# Side-chain replacements in a minibinder against a PIN family toxin

The target was the PIN family toxin component of a toxin-antitoxin system from Chloroflexota.

Target sequence: MSDKLKAVFDTQIFLRALIKSASVNARITSLEFRNSFVLYISDAIEAEIVEVLNRPRIRSKFPQITDDLVAGTLSDLRQAQRVTVDVVEQVSRDPKDDMFLACAKAAEADYLVSADNDLLVLEQYGSTRIVDAVTFLDVLIRIQENRD

Starting binder sequence: NRKRRKLTREEIAERFRSHLKDMAEVIGVFVKRFESGKDSLKSFERYVKRFVKDSLAKFFEEIRNQ

A model of the two together, with the target as the first chain:
């Protein structure tokens, strides 16, 4: 259907975006780039985002993460494309990160954007490139410049 | 509904310094793209101006909502 870039984000991208509104994480999740790529998620990833953003320790440490901001994040995630993940292979050094790789494989994602060194050290998983937020911002800017 | 203490001048300044540090990382991406020839001067100016304007507005909105 669409020939737009396909990306999966790890949970830390969303958390860091809410903690620091001027960050690269906030920039790549912003409305400015909404039409530059398609975000893919699985039920497991959405569940982790909800759990992390509602952890009492995180809410206490970062009071700027309000119920309204969390609700807004989850509302934006409704626009993401969902994939069903049947099998989660053990690939990374941290088993909880394997769900992001599984989602990227199921989505045939071009990129997995992560802040986690256990994922970044892989550099690639199948056809999916694993990159940090700085690298992904560079990609998004290129897409916008080419679409003019 | 939680009551929030009004921020002191020192607290606002420290938050602003932190915000500027975060902005510098994003601006660094724009600079690196321009320096390497990937973006024109016109595009570089556009990205910097838009980002700085939006990011500063966000900062003061956040401060006002304290």
């Amino acid at each position: 259907m669409s020939d737009k870039l396909k990306a999966v984000f790890d949970t830390q991208i969303f958390l860091r975006a809410l903690i620091k509104s001027a960050s690269v994480n906030a920039r790549i999740t912003s409305l400015e780039f909404r039409n530059s790529f398609v975000l893919y998620i699985s039920d497991a990833i959405e569940a982790e985002i909800v759990e992390v953003l509602n952890r009492p320790r995180i809410r206490s440490k970062f009071p700027q993460i309000t119920d309204d901001l969390v609700a807004g994040t989850l509302s934006d995630l409704r626009q993401a494309q969902r994939v069903t993940v049947d099998v989660v292979e053990q690939v990374s050094r941290d088993p909880k990160d394997d769900m992001f790789l599984a989602c990227a494989k199921a989505a045939e994602a071009d990129y997995l954007v992560s802040a986690d060194n256990d994922l970044l050290v892989l550099e690639q998983y199948g056809s999916t490139r694993i990159v940090d937020a700085v690298t992904f911002l560079d990609v998004l800017i290129r897409i916008q410049e080419n679409r003019d | 509904n939680r009551k929030r203490r009004k921020l002191t001048r020192e607290e606002i300044a420290e938050r602003f310094r932190s915000h500027l540090k975060d902005m510098a990382e994003v601006i660094g991406v724009f600079v690196k793209r321009f320096e390497s020839g990937k973006d024109s001067l016109k595009s570089f100016e556009r990205y910097v101006k838009r980002f700085v304007k939006d990011s500063l507005a966000k900062f003061f909105e956040e401060i006002r909502n304290q």

All structures and binding outcomes described here came from computational prediction, and none was measured.

Variant 1. When introduced into the starting binder, which served as the first template, Arg33Asp was predicted to impair binding severely. Arg33, on the binder's first helix, had formed a salt bridge with the target's Asp138, hydrogen-bonded to that residue's backbone, and lain against target Ile141 and Arg142. With aspartate there, the binder could not be placed reliably on the target. A short acidic side chain probably lacked the reach for these contacts and faced Asp138 with a like charge.

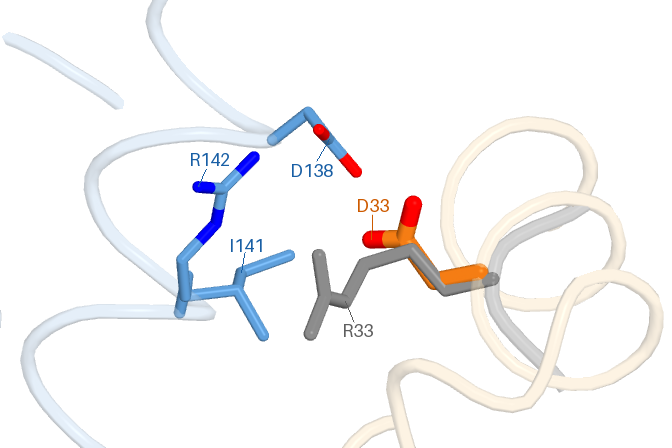
Arg33Asp, laid onto the template's pose near target Asp138, Ile141 and Arg142, with the old side chain in gray, the new one in orange and target residues in blue. In every panel, a dashed line is a polar contact in that particular model; a bond that most other predictions lack is treated as absent in the text.

Variant 2. Binding was modelled for Ser43Lys with Lys58Arg, both on the second helix, and the pair hurt it badly. Binder Ser43 had hydrogen-bonded to target Glu145, while Lys58 had only grazed target Ser21. No dependable binding arrangement emerged. Lysine could in principle pair with glutamate, but it may have been too long for a site that serine fitted. The effects of the two replacements could not be separated.

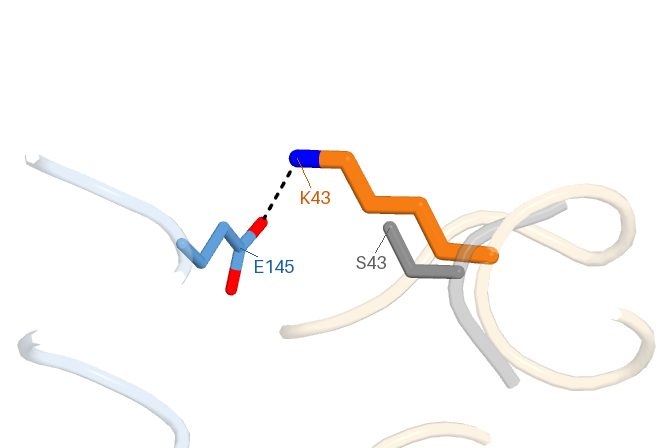
Ser43Lys beside target Glu145.

Variant 3. The predicted affinity conferred by Ala13Glu with His19Met fell far below that of the template. Both positions lay on the first helix, where Ala13 had made no consistent target contact and His19 had rested against target Ala22. The variant's position on the target was uncertain, and the old contacts did little to explain so large a loss.

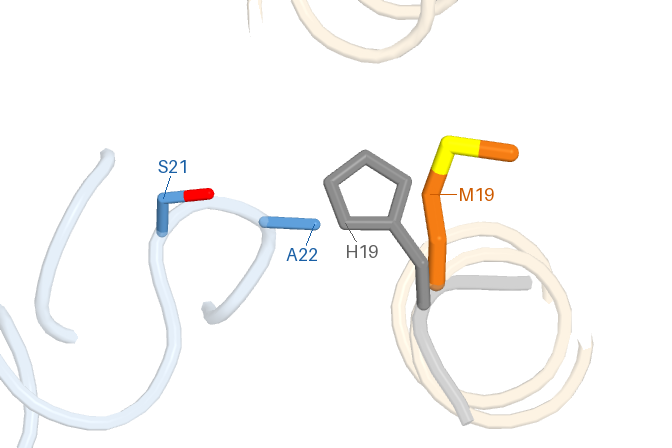
His19Met, laid onto the template's pose near target Ser21 and Ala22.

Variant 4. With Lys38Leu, interaction with the target was predicted to be disfavoured. Lys38, in the loop between the binder's helices, had formed a salt bridge with target Asp138, whereas leucine made no lasting contact. Removing a positive charge near this acidic residue was the likely cost. The starting design remained the template.

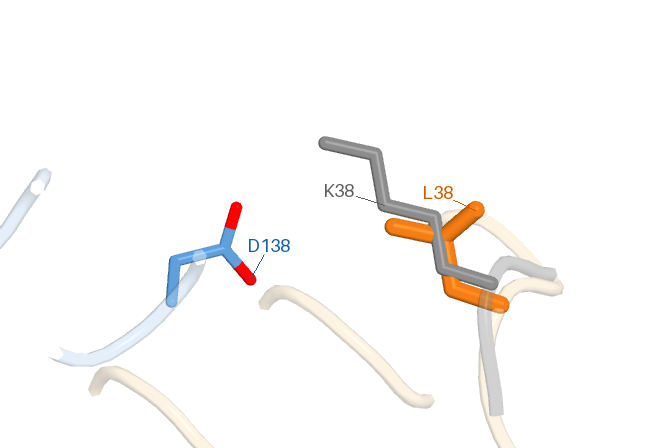
Lys38Leu near target Asp138.

Variant 5. Val26Tyr came together with Arg46Lys. Relative to the template, the computed affinity was sharply lowered. Val26, on the first helix, had sat against target Val24, and Arg46, on the second, had formed a salt bridge with target Glu145. The variant found no convincing placement. Lysine preserved the positive charge, while tyrosine added considerable bulk at a close nonpolar contact, making it the likelier, though unproven, cause.

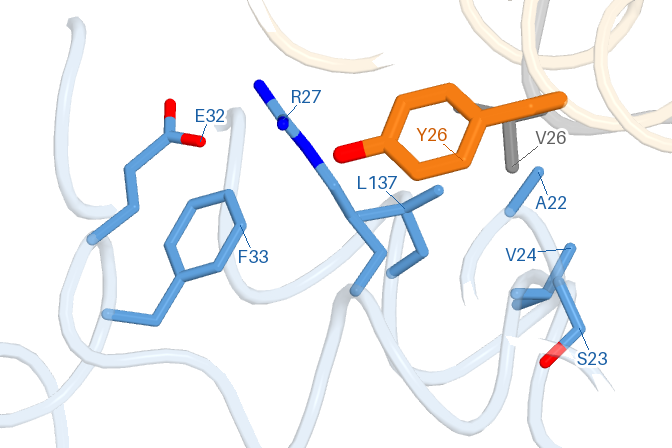
Val26Tyr, laid onto the template's pose near target Ala22, Ser23, Val24 and Arg27.

Variant 6. When introduced together, Phe30Tyr and Arg33Lys greatly impaired predicted binding. These first-helix positions had both touched target Ile141, and Arg33 had also held target Asp138. Neither new side chain could be assigned contacts, because the complex was too uncertain. Lysine keeps arginine's charge but lacks its flat guanidinium group, which can donate hydrogen bonds in several directions. That difference may have mattered, although the tyrosine could also have contributed.

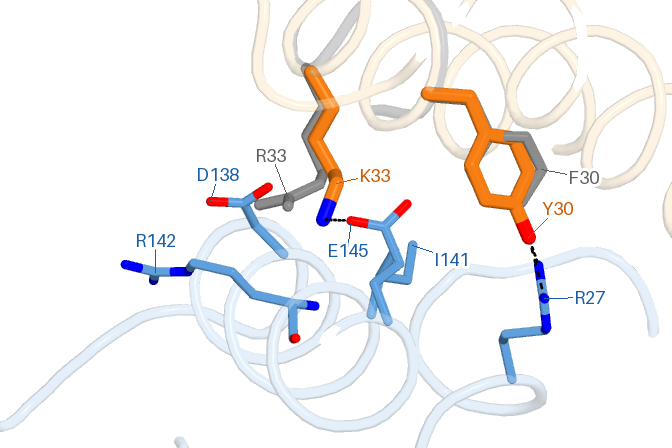
Arg33Lys and Phe30Tyr near target Arg27, Asp138, Ile141, Arg142 and Glu145.

Variant 7. Binding was computed for Phe51His, which helped it. On the second helix, Phe51 had simply leaned against target Arg27. Histidine kept that contact, added a hydrogen bond to Arg27 and also touched target Ala22. A smaller ring with polar nitrogens apparently suited this partly polar surface. Elsewhere, binder Val26 gained contact with target Ser23 and binder Arg50 settled against target Glu32, while the salt bridge from binder Lys38 disappeared. This variant became the template.

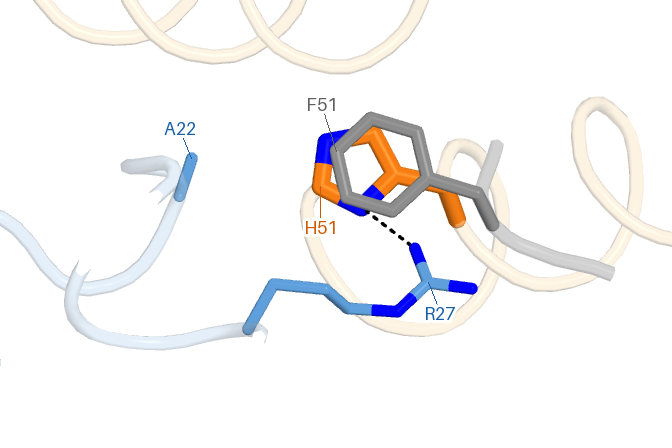
Phe51His beside target Ala22 and Arg27.

Variant 8. The modelled affinity conferred by Phe30Tyr with Tyr47Arg exceeded that of the template. Tyr30 lay against target Ile141 just as phenylalanine had. On the second helix, Tyr47 had touched Ile141 and hydrogen-bonded to target Gln144 and Glu145. Arginine retained the Ile141 and Gln144 interactions and formed salt bridges with both Glu32 and Glu145 of the target. Binder Arg4 also reached target Pro63. A long cation between two acids offered a plausible explanation, though neither replacement was tested alone. Both were carried forward, and the tolerance of Tyr30 here cast more suspicion on Lys33 in variant 6.

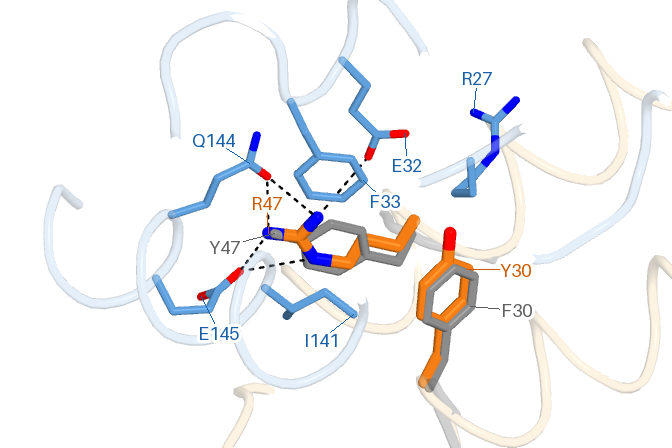
Tyr47Arg and Phe30Tyr near target Arg27, Glu32, Ile141, Gln144 and Glu145.

Variant 9. With Ser43Thr and Arg50Lys, the modelled interaction was disfavoured. Both second-helix positions lost their partners: Thr43 did not reproduce serine's hydrogen bond to target Glu145, and Lys50 did not stay against target Glu32. Binder Arg47 also lost its hold on target Glu32 and Ile141. A new hydrogen bond from binder Tyr30 to target Arg27 and the return of the Lys38 salt bridge evidently did not compensate. Even chemically conservative replacements seemed able to upset this network, and neither was kept.

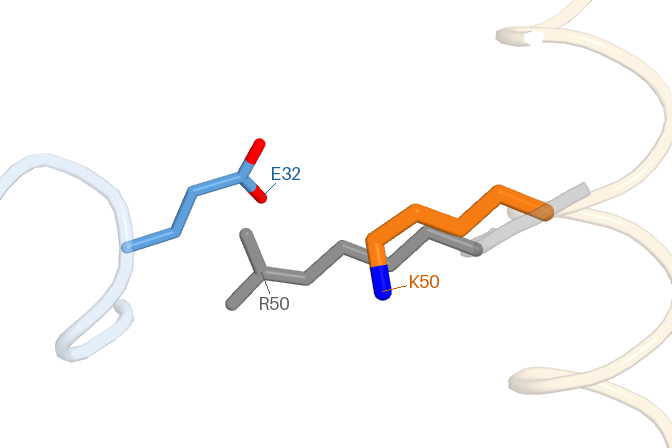
Arg50Lys near target Glu32.

Variant 10. Phe34Tyr was paired with Asp39Ser. Relative to the template, predicted affinity was raised. Position 34, on the first helix, made no persistent target contact with either ring. In the loop, Asp39 had put a negative charge against target Glu145, and serine exchanged that repulsion for a hydrogen bond. Binder Arg33 gained a salt bridge to Glu145, although Arg46 lost its own and Arg4 left target Pro63. Binder His51 added a hydrogen bond to the backbone of target Ala22, and binder Asp54 paired with target Arg27. Relief of the charge clash was the most natural reading, but an indirect contribution from Tyr34 remained possible. Both replacements entered the template.

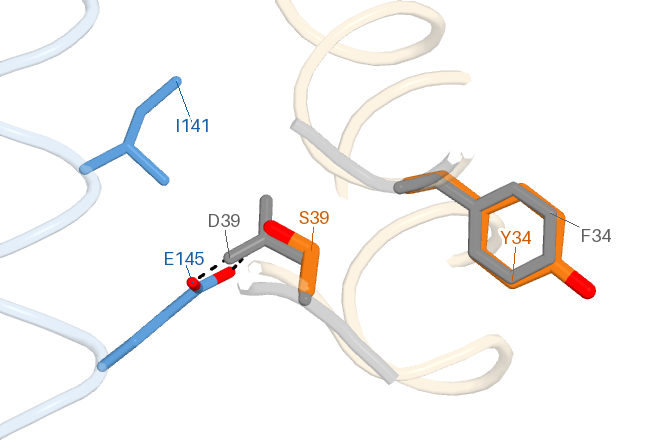
Asp39Ser and Phe34Tyr near target Ile141 and Glu145.

Variant 11. When introduced into this template, Ser39Thr and His51Leu impaired computed binding. Thr39 preserved the hydrogen bond to target Glu145. Leu51, however, only brushed target Arg27 and could make neither of histidine's hydrogen bonds, to Arg27 or to the Ala22 backbone. Binder Arg50 also lost its salt bridge with target Glu32 and lay near the like-charged Arg27. The contacts pointed mainly to position 51, consistent with the advantage of a polar ring in variant 7.

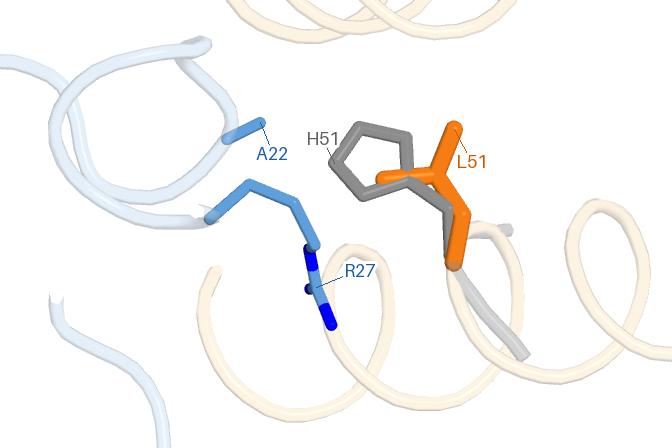
His51Leu near target Ala22 and Arg27.

Variant 12. Binding was predicted for Glu25Ala with Ser39Thr, which together hurt it. Glu25, on the first helix, had lain across target Val24 and Val134, presumably using the hydrocarbon portion of its side chain. Alanine scarcely reached Val24. This time Thr39 touched target Glu145 without hydrogen-bonding to it, and the salt bridges from binder Arg33 to Glu145 and binder Asp54 to target Arg27 were lost. Either replacement could have been responsible.

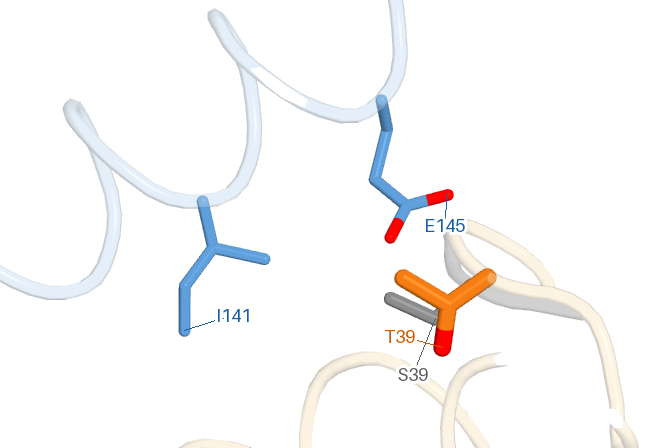
Ser39Thr near target Ile141 and Glu145.

Variant 13. The affinity expected from His19Met with Lys58Arg roughly equalled that of the template. Met19 rested on target Ala22 as histidine had, and Arg58 kept lysine's contact with target Ser21 while extending to target Leu69. Both positions appeared tolerant. This suggested that Ser43Lys and Ala13Glu had caused the losses in variants 2 and 3, although the template had changed since then. Neither replacement was retained.

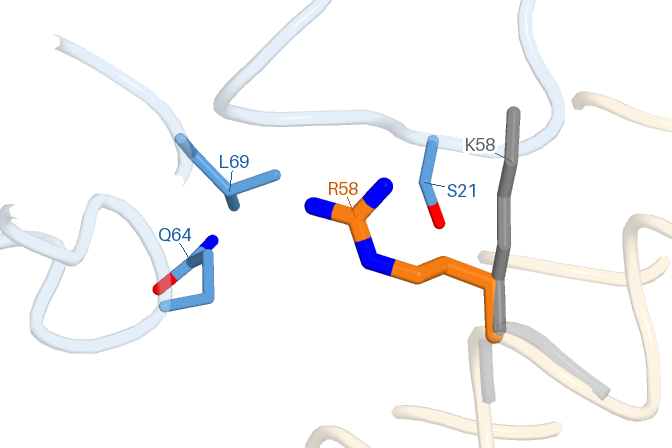
Lys58Arg near target Ser21, Gln64 and Leu69.

Variant 14. With Val26Tyr alone, interaction with the target was predicted to be strongly disfavoured. Valine had fitted against target Ser23, Val24 and Arg27. Tyrosine still touched Val24 and Arg27 but met Ala22 in place of Ser23. Some new contacts appeared, yet binder Asp22 left target Ser23, binder Arg50 no longer lay against target Glu32, and binder Ser39 lost its hydrogen bond to target Glu145. Such scattered losses suggested that the large ring had shifted the whole binder, which would also account for variant 5.

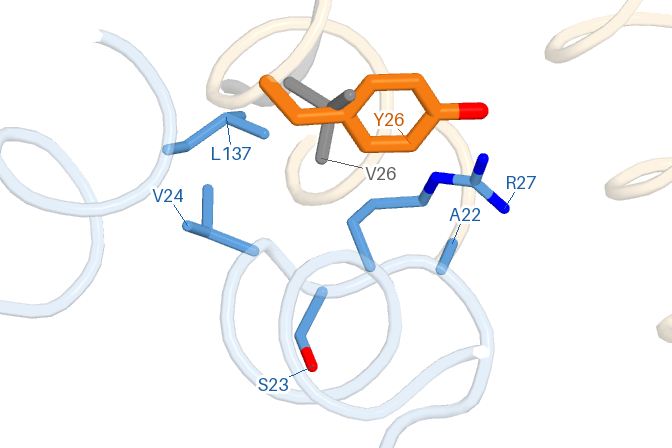
Val26Tyr among target Ala22, Ser23, Val24, Arg27 and Leu137.

Variant 15. Glu25Pro was combined with Arg33Glu. Relative to the template, modelled affinity was lowered. Pro25 lost target Val134, hardly met target Val24 and may have strained the helix, since proline has no backbone amide hydrogen. Glu33 still touched target Ile141 and formed a salt bridge with target Arg142. However, it gave up arginine's salt bridges to target Asp138 and Glu145 and brought a like charge close to Asp138. The new pairing seemed a poor exchange, though the proline's share of the loss was unknown.

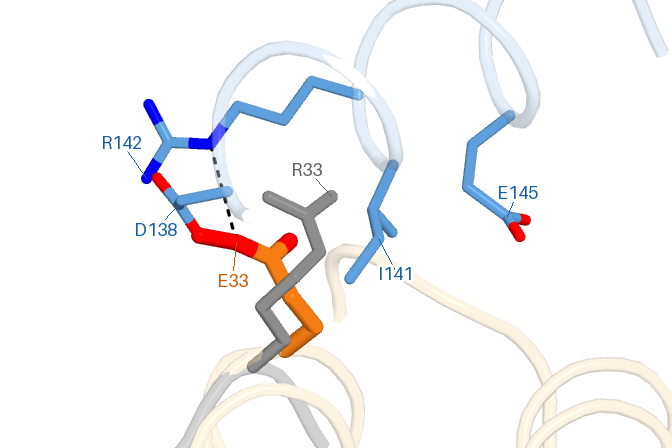
Arg33Glu near target Asp138, Ile141, Arg142 and Glu145.

Variant 16. When introduced together, Arg33His and His51Tyr impaired predicted binding. His33 hydrogen-bonded to target Asp138 and touched target Ile141 and Arg142 but, being shorter and mostly uncharged, formed no salt bridges. Tyr51 kept a hydrogen bond to the target's Ala22 backbone but merely lay against Arg27. The bonds from binder Ser39 to target Glu145 and binder Asp54 to target Arg27 also vanished. Both replacements thinned the polar network, and either may have caused the decline.

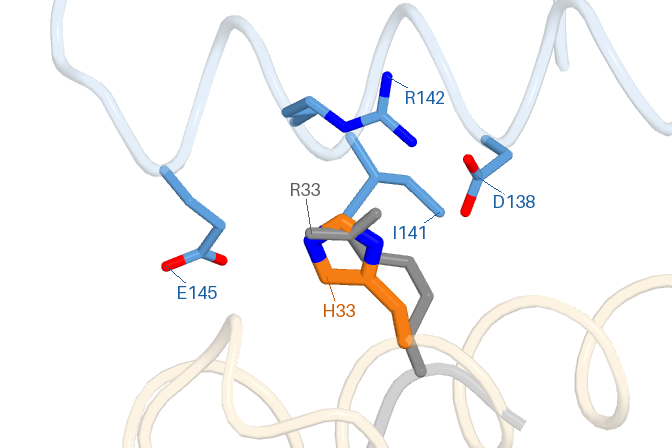
Arg33His near target Asp138, Ile141, Arg142 and Glu145.

The best design overall was variant 10, carrying Phe30Tyr, Phe34Tyr, Asp39Ser, Tyr47Arg and Phe51His. Its interface was modelled with confidence, and it was predicted to bind far better than the starting design.

Final binder sequence: NRKRRKLTREEIAERFRSHLKDMAEVIGVYVKRYESGKSSLKSFERRVKRHVKDSLAKFFEEIRNQ

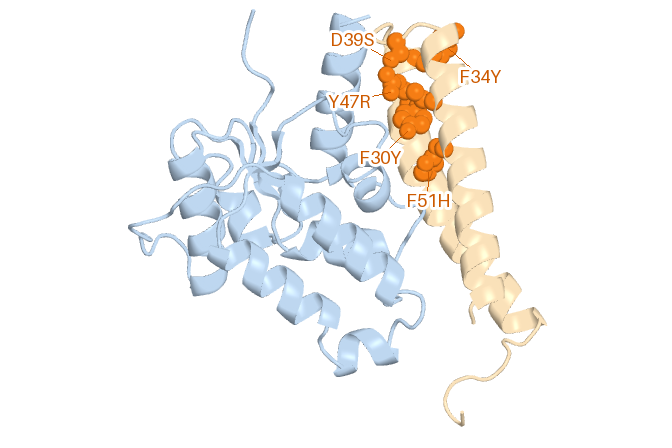
The whole final complex, with the target in pale blue, the binder in pale orange and the side chains that differ from the start as orange spheres.

The predictions favoured a binder that met the target's acidic Glu32, Asp138 and Glu145 with arginines at binder positions 33, 47 and 50, and with serines at 39 and 43 hydrogen-bonding to Glu145. At target Ala22 and Arg27 they favoured histidine at binder position 51, supported by Asp54. Nonpolar contact came from a compact Val26 against target Val24, the long side chain of Glu25 across target Val24 and Val134, Val29 against target Leu137, and an aromatic ring at 30 against target Ile141. Binder positions 19 and 58 appeared to allow some freedom.

The predictions argued most clearly against tyrosine at binder position 26 and against giving up Arg33. On evidence mostly from paired replacements, they also discouraged negative charge beside target Asp138 or Glu145, larger side chains in place of the two serines, alanine or proline at 25, lysine at 50, and leucine or a larger ring at 51.